Student: The surface this nanobody covers on hydrogenase maturation factor HypA, from the TACK group, is mainly a helix and a neighbouring strand.

Target: MHEWALAEGIVSTAVRVAEDEGLLKITEIVIDIGELQQVEHEILMFALEQLKTPTMKDARFVLKPIQGRFRCRVCGEEWAFIPETVDKEASEAIHFVPEMAHVYIKCSQCGSPDFDVTEGRGVWLESVKGLKRDE

Starting nanobody: QVQLVESGGGLVQAGGSLRLSCAASGYTSGITMLGWFRQAPGKEREGVAAMKRRDDSPLYADSVKGRFTISRDKGKNTVYLQMDSLKPEDTATYYCAAVIIDEDIQYYTHWGQGTQVTVSS

Backbone model:
């Protein structure tokens, strides 16, 4: 299950960052995830909470979806994915199968369905906060 | 704004059963998943069971599959953990947890205060 592998990577990276920064205790970990990344957010959060290490046992995880963005291949117009601008069925389809965006969405300038996804995929660590030693 | 209240913990003999409840109140519309973690003294906290709100699909830790059942009360924000065939190694503080999406579209976990389950041999 890819949520568990992602969670393992996030926790491992956060521990490494905390060690490099001299943190005794991690208090907050902020994760960015693309809105069009095929990941069930609640499953990822559950996995993160399961995989906590002792240095982060009281840490708060925050998962921030990052807005999807497109660029028309025909006219070059760039626009953001706004789920409220498509019907509920379309928004849900895109959420579970991001490639379905090409079925429901057209360029806002020229009407072409031929566009690239320029943002909204990927998972990355935004910040690790914690407490340093008193030395 | 979310409150989680656990109940149903206690002392039980090995092979017995308990039913835990977690009632959510306050800002409950943002809850995307409710579930249970447990922590025994000197051990790391571990996930036990969870239920997605969207479709009521359950998740279970391998150590409890077939013995524990998570369920939800329709129309209420209460989840239950039916724990059957309890073993001494199930002794722990059990915490209710909610995965919440807030008004800023950020996901976080809110924790209950915990309820003690003790299984005597």
């Amino acid at each position: 299950m890819h949520e568990w592998a992602l969670a393992e990577g996030i926790v491992s990276t956060a521990v490494r960052v905390a060690e490099d920064e001299g943190l005794l205790k991690i208090t907050e970990i902020v994760i960015d995830i693309g809105e069009l990344q095929q990941v069930e957010h609640e499953i990822l959060m559950f996995a993160l909470e399961q995989l906590k290490t002792p240095t982060m046992k009281d840490a708060r995880f925050v998962l921030k979806p990052i807005q999807g963005r497109f660029r028309c291949r025909v006219c070059g117009e760039e626009w953001a994915f706004i789920p409220e601008t498509v019907d509920k069925e379309a928004s849900e389809a895109i959420h579970f199968v991001p490639e379905m965006a090409h079925v429901y969405i057209k360029c806002s300038q020229c009407g072409s369905p031929d566009f690239d996804v320029t943002e909204g995929r990927g998972v990355w660590l935004e910040s690790v906060k914690g407490l340093k030693r008193d030395e | 704004q979310v409150q989680l209240v656990e109940s149903g913990g206690g002392l039980v003999q090995a092979g017995g059963s308990l039913r835990l409840s977690c009632a959510a109140s306050g800002y409950t519309s943002g809850i995307t998943m409710l579930g249970w973690f447990r922590q025994a003294p000197g051990k790391e906290r571990e996930g036990v069971a969870a239920m997605k709100r969207r479709d009521d699909s359950p998740l279970y830790a391998d150590s409890v599959k077939g013995r524990f059942t998570i369920s939800r009360d329709k129309g209420k924000n209460t989840v239950y953990l039916q724990m059957d065939s309890l073993k001494p190694e199930d002794t722990a503080t059990y915490y209710c947890a909610a995965v919440i999406i807030d008004e800023d579209i950020q996901y976080y976990t809110h924790w209950g205060q915990g309820t003690q389950v003790t299984v005597s041999s």

Tutor: Every structure and binding change here comes from computational modelling, with nothing measured. Numbering is sequential along each chain, without an antibody scheme.

Student: Does the nanobody retain less affinity with R to Y at position 54, V to M at 99 and Y to G at 107?

Tutor: Yes, far less is predicted, and no reliable pose emerges. Binder Y107, in CDR3, normally lies against target H41, M45, L63 and P65, with a backbone hydrogen bond to L63. Glycine removes that ring, though any of these edits could contribute.

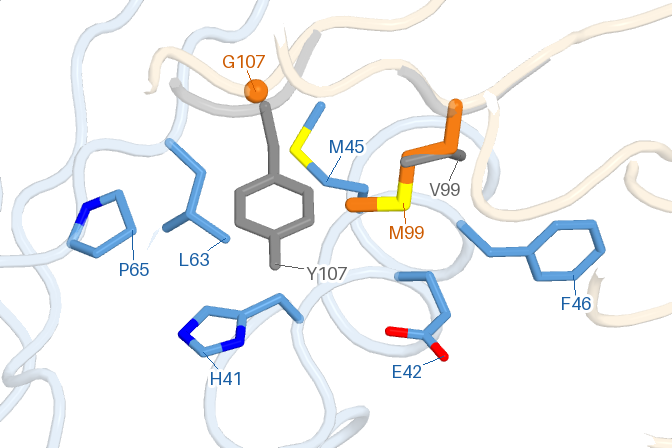
Y to G at 107 and V to M at 99 on the earlier pose, old side chains gray and new orange, with target H41, E42 and M45 in blue. Throughout, dashed lines are the polar contacts of just the one model drawn; the text counts only contacts that most of the models share.

Student: How does A to F at position 50, with Y to F at 107 and Y to P at 108, rank against the start?

Tutor: Far below in predicted binding, with its placement uncertain. Binder A50 sits against target F46, where a ring might not fit, and proline might distort CDR3. The lost hydroxyl can't be judged separately.

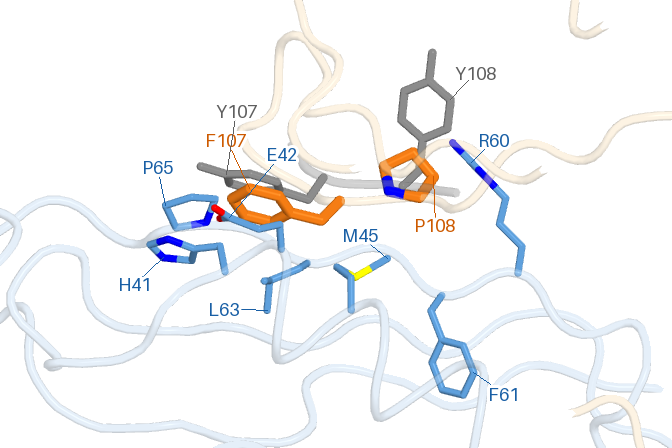
Y to F at 107 and Y to P at 108 on the earlier pose, near target M45, F61 and L63.

Student: Is K to N at position 52, with I to F at 105 and Y to W at 107, an upgrade or a downgrade?

Tutor: A large predicted downgrade, without a dependable pose. Asparagine cannot keep binder K52's salt bridge to target E40, and the larger rings may crowd target P65.

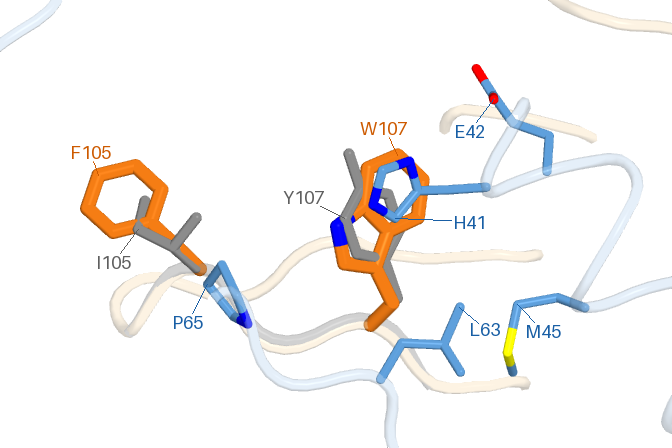
Y to W at 107 and I to F at 105, near target H41, L63 and P65.

Student: Would R to V at position 54 alone improve our hit?

Tutor: No, it's a lateral change in the model, so the start stays. Binder R54 pairs with target E92 and touches F96, whereas valine makes no lasting contact. That salt bridge seems dispensable, although gains elsewhere, including a hydrogen bond from binder Y107 to target H41, may compensate.

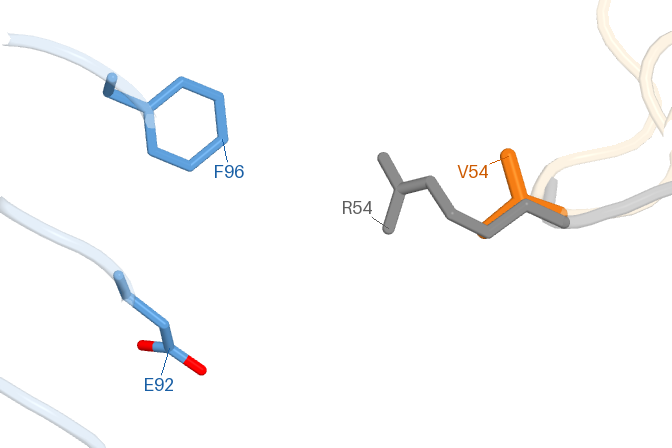
R to V at 54, with target E92 and F96.

Student: Is M to L at position 33 something I'd regret ordering?

Tutor: No, predicted binding improves, making this the best design so far. Both side chains reach from CDR1 to target E42 and F46; the less flexible leucine may settle there more readily. Binder R54 also gains a salt bridge to target E40.

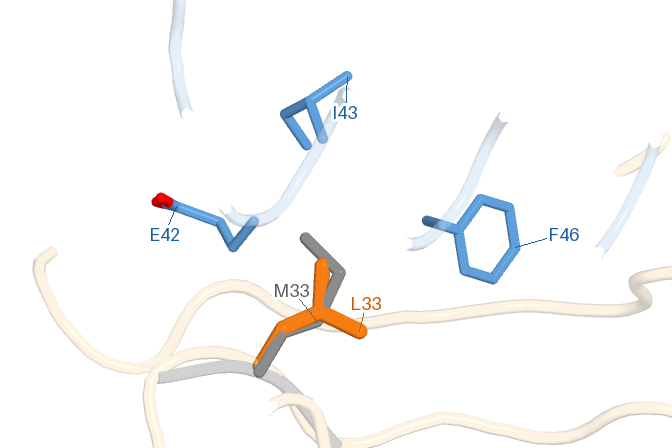
M to L at 33, with target E42, I43 and F46.

Student: Keeping L33, predict the consequence of R to L at position 54, I to V at 105 and Y to M at 107.

Tutor: Probably much weaker engagement, and the model cannot place this mutant confidently. Since valine is tolerated at 54, suspicion falls more on CDR3, where methionine may poorly replace a flat ring against target H41 and P65.

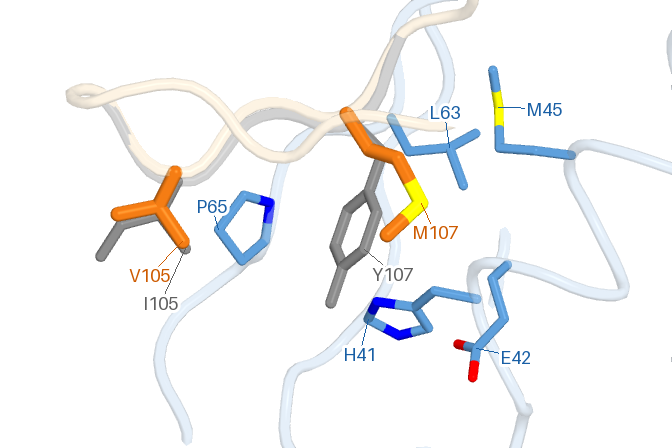
Y to M at 107 and I to V at 105, near target H41, L63 and P65.

Student: Does affinity drop with A to T at position 50, L to R at 59 and Y to D at 107?

Tutor: Yes, it's predicted to drop steeply, with no clear binding pose. Aspartate would put a charge beside greasy target M45 and L63, a plausible penalty, though the other edits also bring polar groups near target F46.

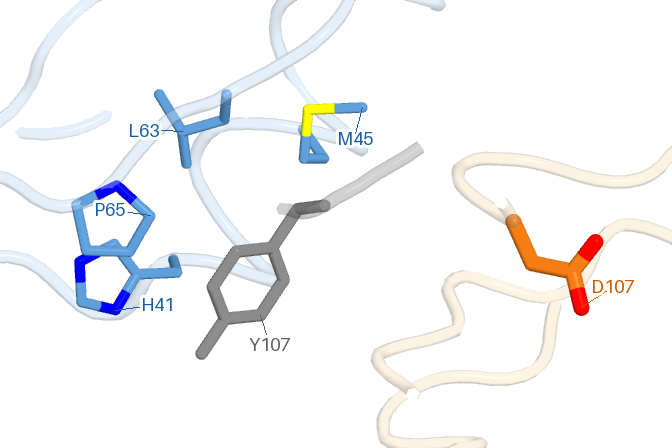
Y to D at 107 on the earlier pose, near target H41, M45 and L63.

Student: Where does Y to E at position 108 rank?

Tutor: Level with the best design so far in predicted binding, so it isn't kept. Tyrosine only grazes target M45, R60 and F61, while glutamate forms a salt bridge with R60 and touches V62. The cost of drawing charges out of water may cancel the gain.

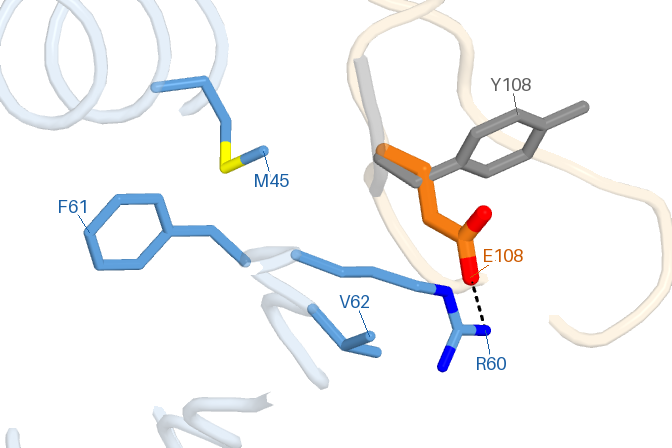
Y to E at 108, with target R60, F61 and V62.

Student: Upgrade or downgrade for L to I at position 33?

Tutor: A severe computed downgrade, leaving the pose unresolved. Leucine rests against target E42 and F46. Isoleucine is the same size but branches next to the backbone, unlike leucine or methionine, so shape probably matters here.

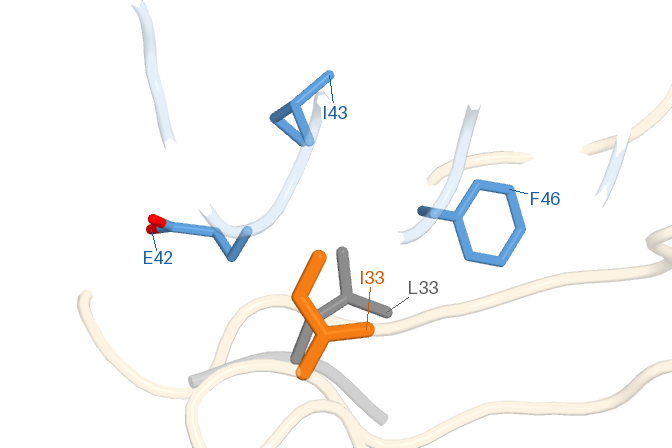
L to I at 33, with target E42, I43 and F46.

Student: Would switching to the mutant with T to N at position 109 help?

Tutor: No, it's a major predicted setback. Asparagine keeps threonine's hydrogen bond to target E49 and adds contact with M45, while binder R54 loses its bridge to target E40. These contacts don't explain so large a fall.

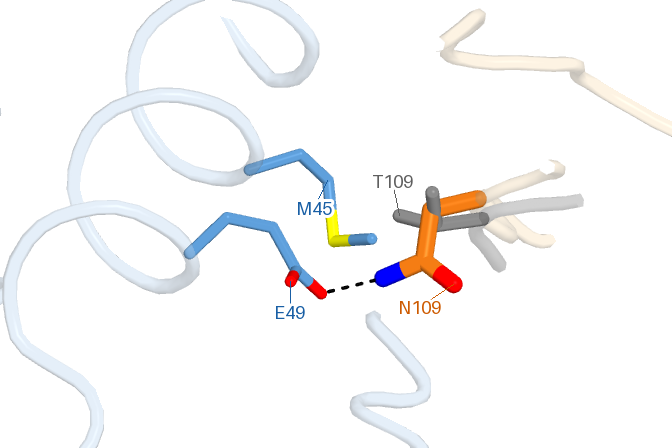
T to N at 109, with target M45 and E49.

Student: Would I regret ordering Y to M at position 108?

Tutor: Not really; expected binding is about unchanged, and the edit isn't carried forward. Methionine trades tyrosine's glancing contacts for packing against target V62. Binder R54's bridge to target E40 disappears here too, suggesting it matters little.

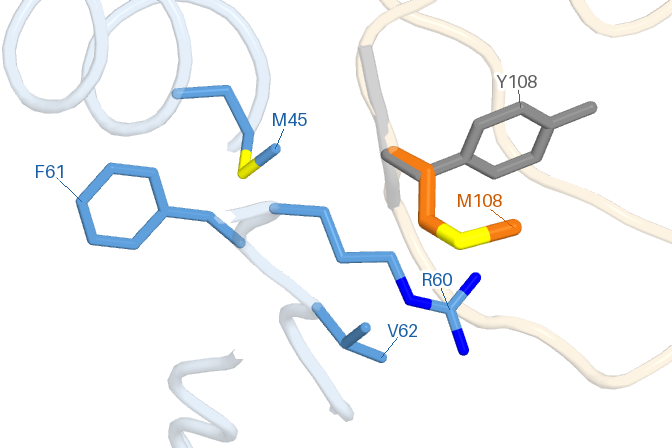
Y to M at 108, with target R60, F61 and V62.

Student: What should V to F at position 99 do to engagement?

Tutor: It's expected to weaken it greatly, and no convincing complex forms. Valine nestles against target E42 and M45, where a phenyl ring may be too bulky.

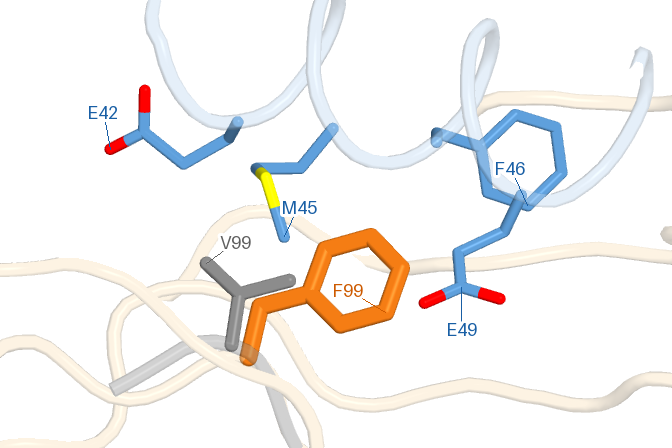
V to F at 99, with target E42, M45 and F46.

Student: Is less affinity retained with I to G at position 105, Q to Y at 106 and Y to E at 108?

Tutor: No, this mutant is predicted to hold more, and becomes the best design so far. Binder Y106 keeps glutamine's contacts with target V62 and K64 and adds P65. Binder E108 pairs with target R60, while position 105 still only brushes the strand. Binder Y107 loses target M45, and binder R54 its bridge to target E40. Since E108 alone is neutral, the new ring is a plausible contributor, but glycine's flexibility or the combination could be responsible.

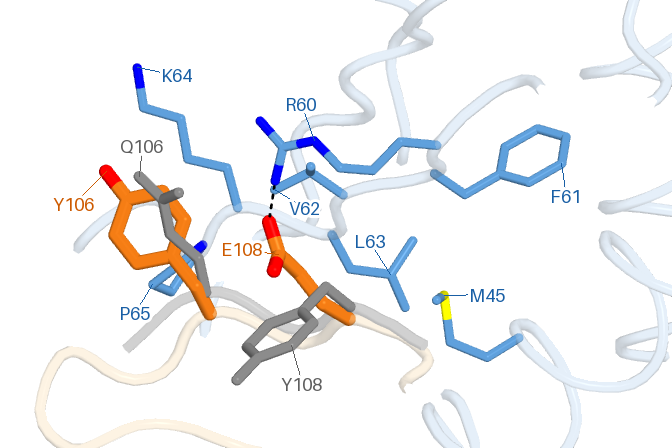
Q to Y at 106 and Y to E at 108, with target R60, V62, K64 and P65.

Student: Building on that, how does L to F at position 59, with Y to Q at 107 and T to R at 109, rank?

Tutor: Far below it in modelled binding, with no trustworthy pose. The mutant gives up the ring against target H41 and L63 and the threonine bonded to target E49. Arginine could in principle pair with E49, but doesn't rescue this combination.

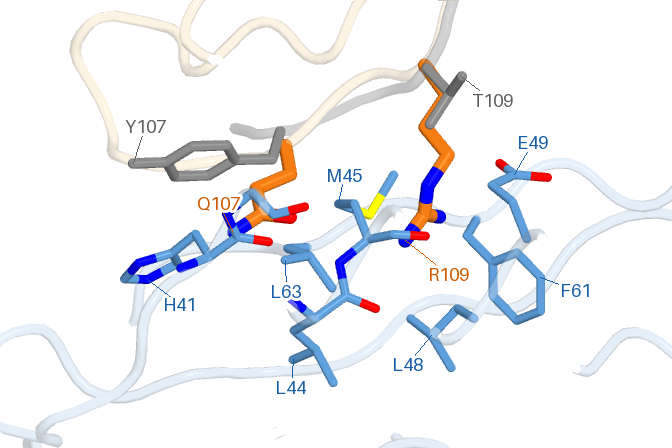
T to R at 109 and Y to Q at 107 on the earlier pose, near target H41, E49 and L63.

Student: Is L to I at position 59, with G to R at 105 and Y to W at 106, a step up or down?

Tutor: A long step down in predicted binding. Tryptophan keeps target V62 but exchanges K64 and P65 for E28 and R60. Arginine merely skims the strand, while isoleucine touches target F46 as well as I43. Losing tyrosine's fit or glycine's freedom may outweigh the added contacts.

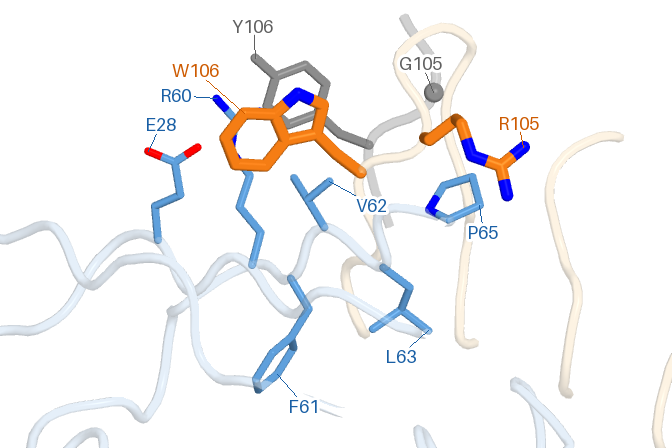
Y to W at 106 and G to R at 105, with the old binder laid onto the new pose, near target E28, R60 and V62.

Student: Which design is best overall?

Tutor: The one carrying L33, G105, Y106 and E108. It is predicted to bind better than the start, with moderate confidence in its interface.

Final nanobody: QVQLVESGGGLVQAGGSLRLSCAASGYTSGITLLGWFRQAPGKEREGVAAMKRRDDSPLYADSVKGRFTISRDKGKNTVYLQMDSLKPEDTATYYCAAVIIDEDGYYETHWGQGTQVTVSS

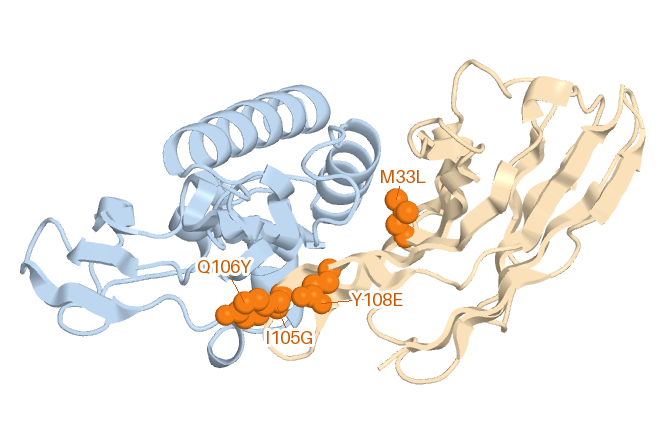
The final complex, target pale blue and binder pale orange, with side chains that differ from the start as orange spheres.

Student: So what does this target want from a binder?

Tutor: Along the target's helix, the predictions favor closely fitting side chains: leucine at binder position 33, valine at 99 and threonine at 109. Around them, binder F37 and A50 cover target F46, binder W111 meets target E49, and binder K52 pairs with target E40.

Along the strand, they favor binder G105, Y106 and E108 together, beside Y107, whose backbone bonds to target L63. Positions 54 and 108 appear to allow some variety.

They argue against isoleucine at binder position 33, phenylalanine at 99 and asparagine at 109. Keeping Y107 also looks prudent: every mutant replacing it fares far worse in the model, although each carries other edits too.